Shaping a nanobody against a fungal VOC domain protein

The target is a VOC domain-containing protein from Apiospora, possibly just one domain of it: MSSSSGNSSSSIAKVRSLDHLVLTVQNLQASVRFYESVLGMRHTTFSSGEGDSKTERHALVFGNQKINLHVKGREFEPKARRAQPGSADLCFLVDEDVEMVAARLRNQRADVEALEGGGVVDRTGARSKLRSVYVRDPDGNLVELSNEVGDSEMGGIKDVPGMEEVPVNPS

The binder is a nanobody, numbered sequentially rather than by an antibody scheme, and it starts as: QVQLVESGGGLVQPGRSLRLSCAASGYTLRGKIGAWYRQAPGKQRELVASIGRVGSIYYADSVKGRFTISRDNGKNTVYLQMNSLKPEDTAVYYCNVGAGRYWGQGTQVTVSS

In silico complex, binder last:
Amino acid sequence: MSSSSGNSSSSIAKVRSLDHLVLTVQNLQASVRFYESVLGMRHTTFSSGEGDSKTERHALVFGNQKINLHVKGREFEPKARRAQPGSADLCFLVDEDVEMVAARLRNQRADVEALEGGGVVDRTGARSKLRSVYVRDPDGNLVELSNEVGDSEMGGIKDVPGMEEVPVNPS
Amino acid sequence: QVQLVESGGGLVQPGRSLRLSCAASGYTLRGKIGAWYRQAPGKQRELVASIGRVGSIYYADSVKGRFTISRDNGKNTVYLQMNSLKPEDTAVYYCNVGAGRYWGQGTQVTVSS
């Protein structure tokens, strides 16, 4: 076996995938109602701990993934150093045409805060351009609901090294 | 190269039916979003019906109960069955696939007595 003495550094680990994330929420039931009715996620509960001191825990399940919910001030350790409601910016791919999603929001859920007047906008996604509708959840998290332009088969993330994107100027 | 060909439009009397077809080539419709839009003169294009990746279906309120969207994977075609047609349904109908990327040239539907 030959060895390489190149100058390139190697990482400590190579991440394969994101397994889950945690949202800190101010009001558990408000968040559950939002994610169930707007995004179609399923709320699940389970117990942890021993005997009569078991602690109820909460998650939102969608597809083959989940998001754990922690209530502000009652988070489980270890936790994010600044675990606070409203700090997340999330993008979800949806089954439906986002034009239909936008129409349903305007007609059936006008109470949900939507950005850009509830319109569909163009964005850049992980594998392609996106068409997106933006809303806020009960804690003010930014929630993007998107279709991938071209609607390609889901085979995995494209490995196109060096692909240049147009610079974004945050406001 | 993706091509969408709409057919089945025409002039019909109120209360009659038409079936629109959107045949795709260069793009496989199985498991994909398909949609029908329409545009009347001087109006914005509007979504009429869509069928999602796993088969969820949406209809605009103005056509719910009268129109049916479907997908035939064997013929690589999206259909819009339009029953109980009204003068208000008069428009050019456009097939859309690829979540906004690919559009047909349009087929005219005119409903008048």

The site on the target includes helical residues (Glu99, Met100, Ala103, Arg104, Asn107), strand residues (Arg131, Asn147, Glu148) and loop residues (Asp95 to Asp97, Val149 to Glu153). Every structure and every effect on binding described here is computed, not measured. The starting nanobody cannot be placed on the target with confidence. Each mutant is built on the best design so far and compared with it.

Is p.Gly31Arg, in CDR1, deleterious to binding? No, it is predicted to be advantageous. The complex now takes a credible shape, yet Arg31 holds no lasting contact with the target, so the contacts do not explain the gain. Arg31 is carried forward.

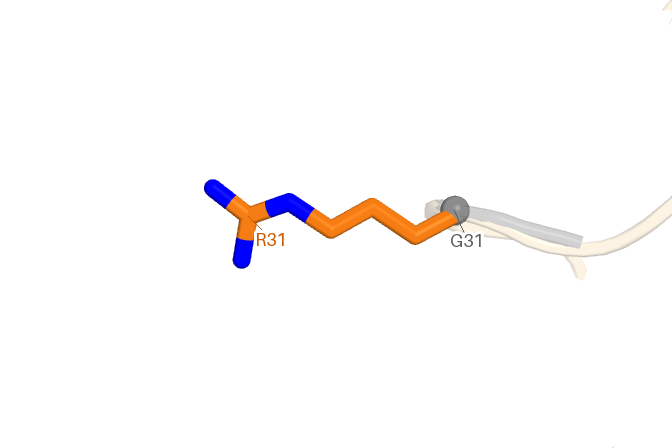
The p.Gly31Arg mutation has no target residue near enough to draw; in all close-ups the old side chain is gray, the new one orange and the target blue. Here and below, any dashes link polar atoms that lie close in one sampled model; only those that persist from model to model count as bonds in the text.

True or false: p.Lys32Arg, next door in CDR1, changes binding very little. False; predicted binding deteriorates. Lys32 rests against the target's Asp151, while the arginine version has no reliable placement. The charge is the same, so the shape of the side chain probably matters here, and lysine stays.

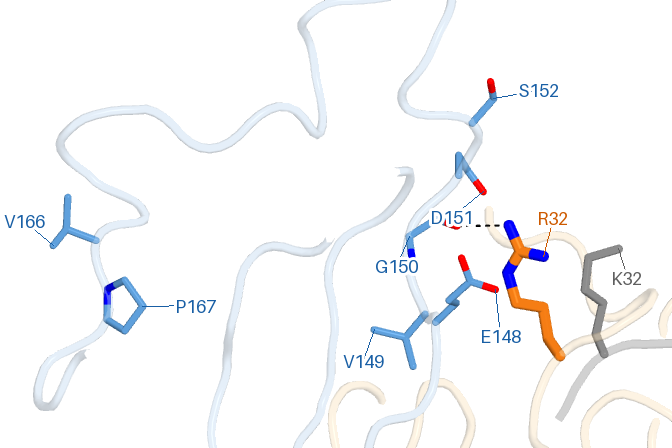
The p.Lys32Arg mutation with target residues including Gly150, Asp151 and Ser152.

Would the nanobody bind better or worse after p.Gly100Ser in CDR3? Much worse, by prediction. Gly100 only grazes the target's Arg131, and with serine the docking becomes uncertain. So faint a contact does not account for so large a loss. The mutation is dropped.

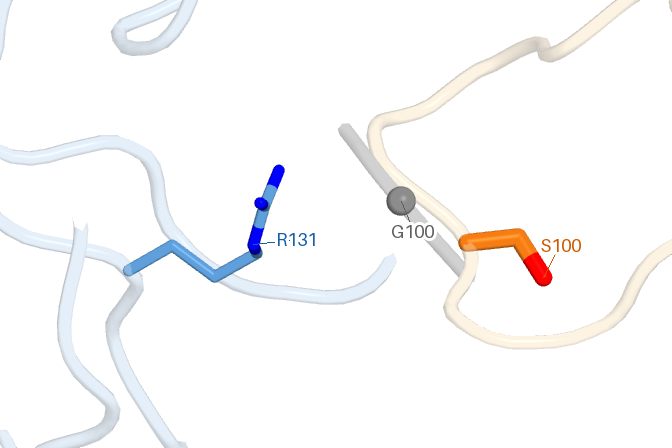
An overlay of p.Gly100Ser with the target's Arg131.

Is binding impaired by p.Gly98Gln, also in CDR3? Yes, it is expected to be severely impaired. Gly98 makes a backbone-to-backbone hydrogen bond with the target's Gly150, and the mutant has no dependable binding position. Backbones that approach this closely may leave no room for a glutamine side chain. Glycine stays.

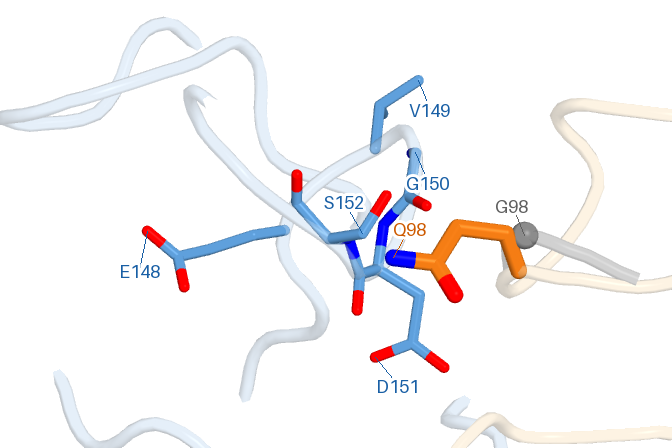
An overlay of p.Gly98Gln with target residues Glu148 to Ser152.

Does p.Gly100Trp in CDR3 harm binding? No, it is predicted to help. Where glycine merely brushed the target's Arg131, tryptophan packs against it. A broad aromatic ring is a good partner for arginine's flat, charged end, and serine has no such surface to offer, which may be why the two replacements fare differently. Trp100 is kept.

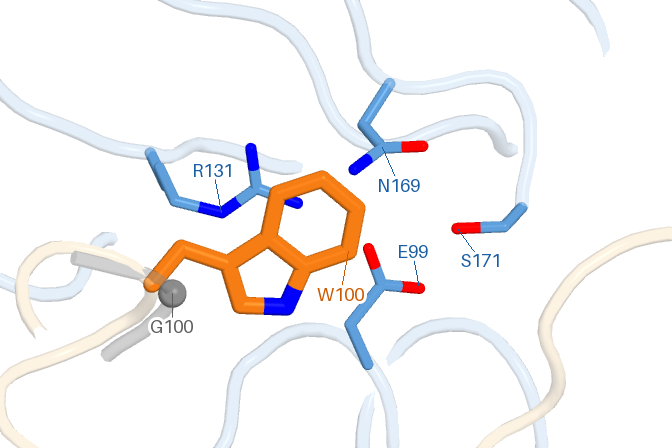
The p.Gly100Trp mutation with target residues including Glu99 and Arg131.

True or false: p.Ser56Glu and p.Tyr58Asn, together in CDR2, make little difference. False; modelled binding deteriorates sharply. Ser56 lightly touches the target's Glu96, whereas Glu56 presses against it and puts a negative charge close to both Asp95 and Glu96. Tyr58 lies on the target's helix at Met100 and Ala103. Asn58 keeps the Met100 contact, loses Ala103, and both packs against and hydrogen bonds to Arg104. Charge repulsion is a plausible culprit, as is the lost aromatic ring, but the pair cannot separate them. Neither mutation is kept.

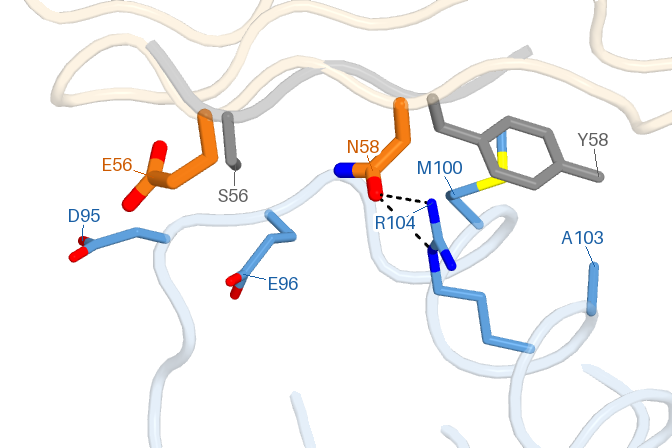
The p.Ser56Glu and p.Tyr58Asn mutations with target residues Asp95, Glu96, Met100, Ala103 and Arg104.

Is binding better or worse with p.Arg30Glu in CDR1 and p.Ile57Leu in CDR2? Better, the prediction says. Locally, contacts are lost: Arg30 skims the target's Glu153 while Glu30 has no consistent partner, and the backbone hydrogen bond from Ile57 to the target's Arg104 fades to a light touch with Leu57. Elsewhere, the nanobody's Ile33 gains packing against the target's Asp95 and Asp151, plus a backbone hydrogen bond to Asp151. The benefit may therefore be indirect, through a better seating of CDR1. Both mutations go forward, with neither singled out for credit.

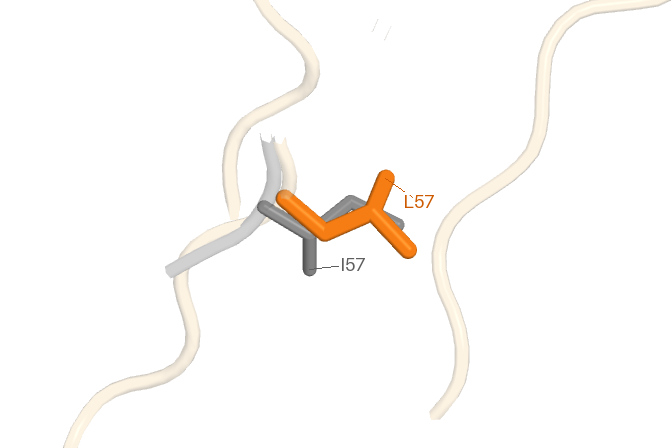
The p.Ile57Leu mutation, with no target residue near enough to draw.

Do p.Ala35Leu in CDR1 and p.Gly52Ala in CDR2 impair binding? Yes, heavily, as computed. Ala35 sits at the edge of contact with the target's Asp97, and Gly52 likewise with Asp95. With both enlarged, no convincing complex emerges. Space beside this acidic loop may be tight, although either mutation could be responsible. Both are discarded.

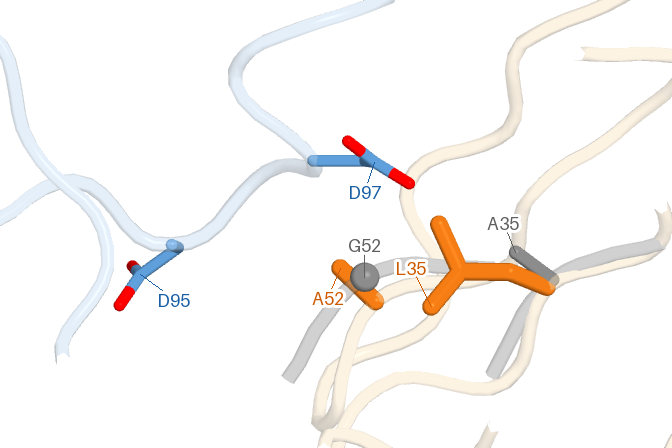
An overlay of p.Ala35Leu and p.Gly52Ala with the target's Asp95 and Asp97.

Is p.Tyr27Pro in CDR1 deleterious? Yes, it is predicted to be strongly so. Tyr27 hydrogen bonds to the backbone of the target's Gly150, and the proline mutant cannot be docked reliably. Proline has no hydroxyl to offer and also restricts the loop's backbone, either of which could matter. Tyrosine stays.

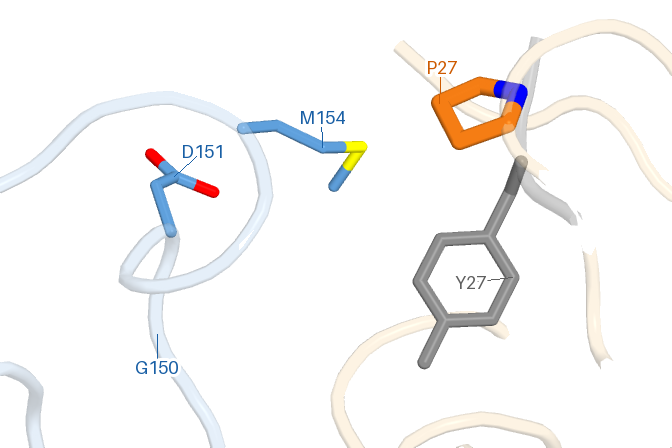
The p.Tyr27Pro mutation with target residues Gly150, Asp151 and Met154.

True or false: p.Tyr27Ile in CDR1 with p.Ala99Gly in CDR3 leaves binding much as it is. False; the expected loss is large, and the placement becomes doubtful. Isoleucine, like proline, lacks the hydroxyl to reach the target's Gly150, while glycine removes the methyl group that Ala99 sets against the target's Asn147. The blame cannot be divided, and both mutations are dropped.

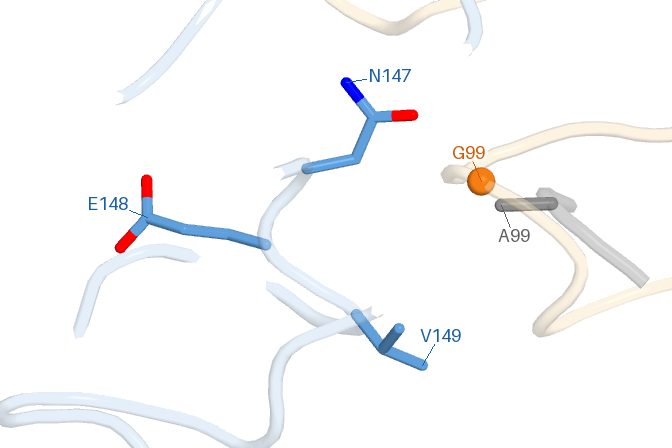
The p.Ala99Gly mutation with target residues Asn147, Glu148 and Val149.

Would the nanobody bind better or worse after p.Ile33Leu in CDR1 and p.Ala99Val in CDR3? Far worse, according to the modelling. Ile33 is central to the interface, nestling against the target's Asp95, Glu96, Asp97 and Asp151 and hydrogen bonding to Asp151 through its backbone. Leucine moves the side chain's branch point, and valine adds bulk where Ala99 meets the target's Asn147. Either could spoil a close fit, and the mutant finds no clear position. Neither is retained.

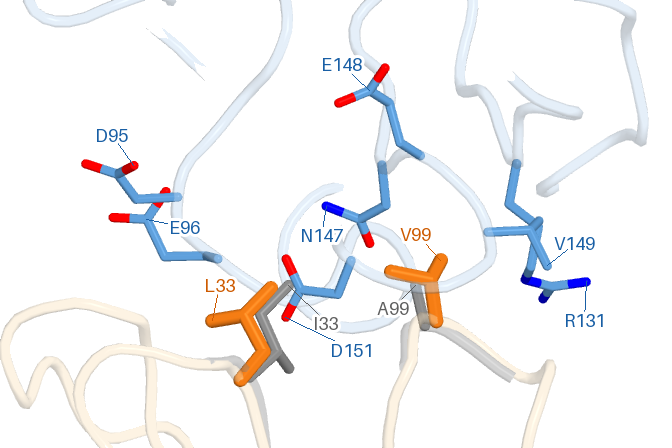
An overlay of p.Ile33Leu and p.Ala99Val with target residues including Asp95, Glu96, Asn147 and Asp151.

Is binding impaired by p.Ala99Leu alone? Yes, the computed impairment is severe. Alanine's snug contact with the target's Asn147 gives way to an uncertain complex. This time the effect belongs to the nanobody's position 99, which seems unable to house a large side chain. Alanine stays.

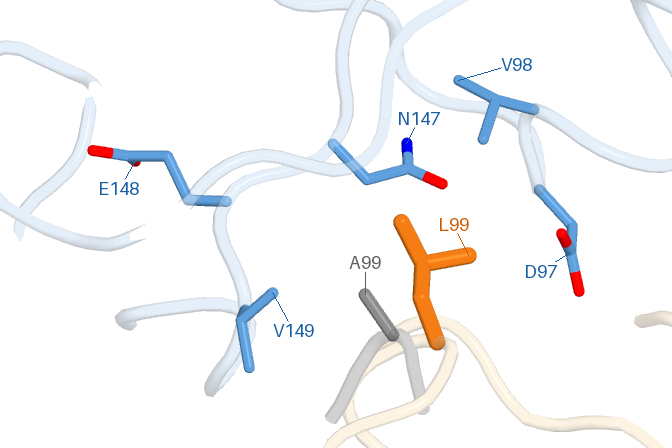
An overlay of p.Ala99Leu with target residues including Asp97, Asn147 and Val149.

Are p.Lys32Arg in CDR1 and p.Gly52Arg in CDR2 deleterious together? Yes, the predicted damage is large. In the best design so far, Lys32 lies along the target's Asp151, Ser152 and Glu153 and forms a salt bridge with Glu153, while Gly52 just reaches Asp95. Arginines might seem natural partners for these acids, but no trustworthy arrangement results. Arg32 already fared poorly alone, and Arg52 may add crowding. Both are left behind.

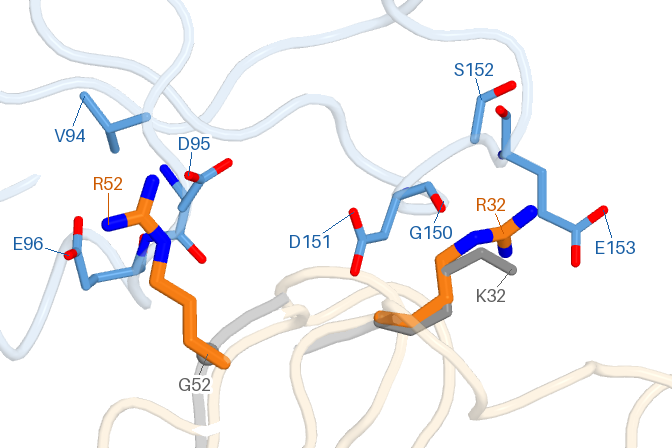
An overlay of p.Lys32Arg and p.Gly52Arg with target residues including Asp95, Asp151, Ser152 and Glu153.

True or false: p.Ala99Ser in CDR3 changes binding very little. False; predicted binding falls steeply. Serine adds only a hydroxyl to the methyl that rests on the target's Asn147, yet the docking is no longer secure. Taken with the other replacements here, this suggests a space suited to a small nonpolar group. Alanine stays again.

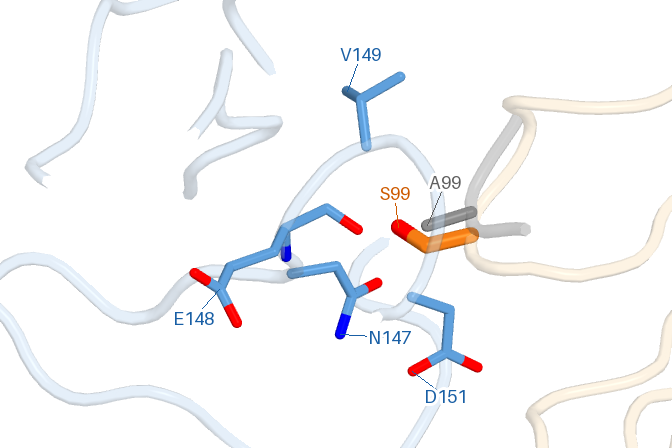
An overlay of p.Ala99Ser with target residues Asn147, Glu148, Val149 and Asp151.

Does the nanobody bind better or worse with p.Lys32Tyr in CDR1 and p.Ser50Gly in CDR2? Much worse, as modelled, with no settled position on the target. Tyrosine cannot reproduce the salt bridge from Lys32 to the target's Glu153, and glycine removes a side chain that lightly meets the target's Asp97 and Met100. The result fits a preference for slender, positive lysine, though Gly50 may contribute to the loss. Neither mutation is kept.

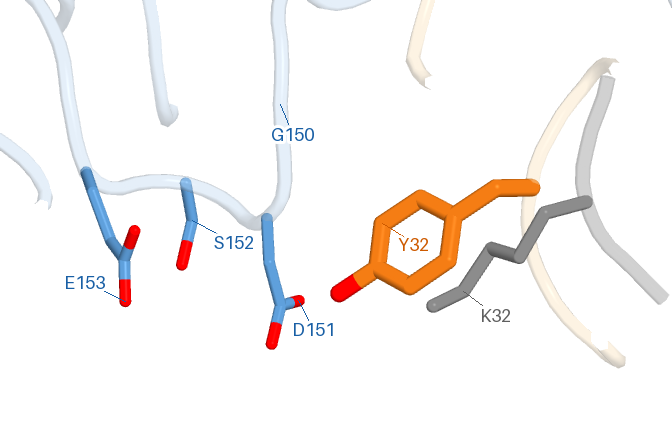
The p.Lys32Tyr mutation with target residues Gly150 to Glu153.

Is binding impaired by p.Val54Ser and p.Tyr59Asp, both in CDR2? Not at all; it is predicted to be enhanced. Val54 makes only glancing contact with the target's Asp95, whereas Ser54 hydrogen bonds to it, as suits a hydroxyl beside a carboxylate. Neither Tyr59 nor Asp59 engages the target steadily, but the nearby framework residue Asp61 gains a hydrogen bond to the target's Asn107. Either new bond could contribute, so the credit goes to the pair, and both mutations are kept.

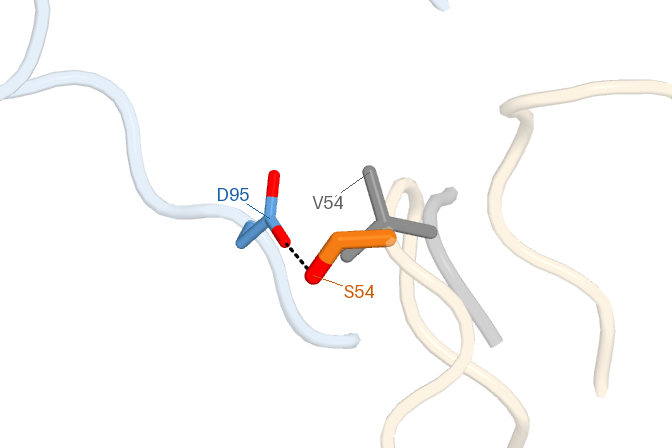
The p.Val54Ser mutation with the target's Asp95.

That mutant is the best design overall. It carries p.Arg30Glu, p.Gly31Arg, p.Val54Ser, p.Ile57Leu, p.Tyr59Asp and p.Gly100Trp, has a confidently modelled interface, and is predicted to bind far better than the starting nanobody.

Its sequence is: QVQLVESGGGLVQPGRSLRLSCAASGYTLERKIGAWYRQAPGKQRELVASIGRSGSLYDADSVKGRFTISRDNGKNTVYLQMNSLKPEDTAVYYCNVGAWRYWGQGTQVTVSS

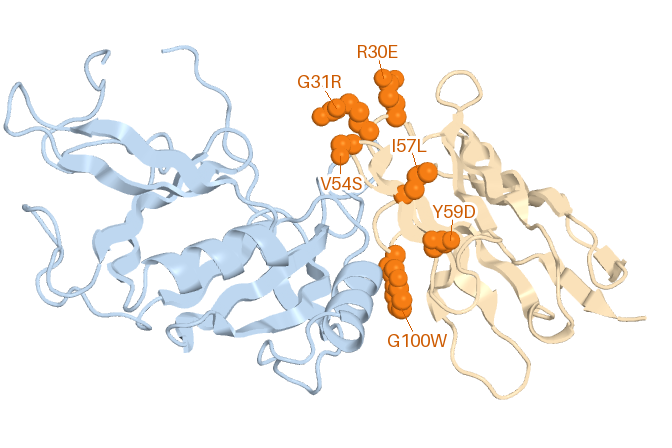
The whole final complex, with the target pale blue, the nanobody pale orange and the side chains that differ from the start as orange spheres.

What does this target want from a binder? The predictions favor a close fit to its two acidic loops. The nanobody's Ile33 touches both, as does Arg53, which pairs its backbone with the target's Asp95 and forms a salt bridge with Asp151. Lysine is preferred at position 32, against the target's Asp151 and Glu153. Neutral hydroxyls suit the first loop, with the nanobody's Ser54, Ser56 and framework Tyr37 bonding to Asp95, Glu96 and Asp97 respectively. At the target's Gly150, the favored partners are Tyr27 and the backbone of Gly98, with Arg101 packing alongside.

Size matters in CDR3, where the predictions favor glycine at 98, alanine at 99 against the target's Asn147, and a large aromatic tryptophan at 100 against the target's Arg131 and Glu99. On the target's helix, the nanobody's Leu47 and Tyr58 cover Met100, and Asp61 bonds to Asn107, although none of these is tested alone.

The predictions argue against replacing Tyr27, Lys32, Gly98 or Ala99, even with a close relative in the case of Lys32 and Ala99, and against serine at position 100. More tentatively, because the evidence comes from paired mutations, they disfavor reshaping Ile33, adding bulk at positions 35 and 52, and placing a negative charge at position 56 beside the target's Asp95 and Glu96.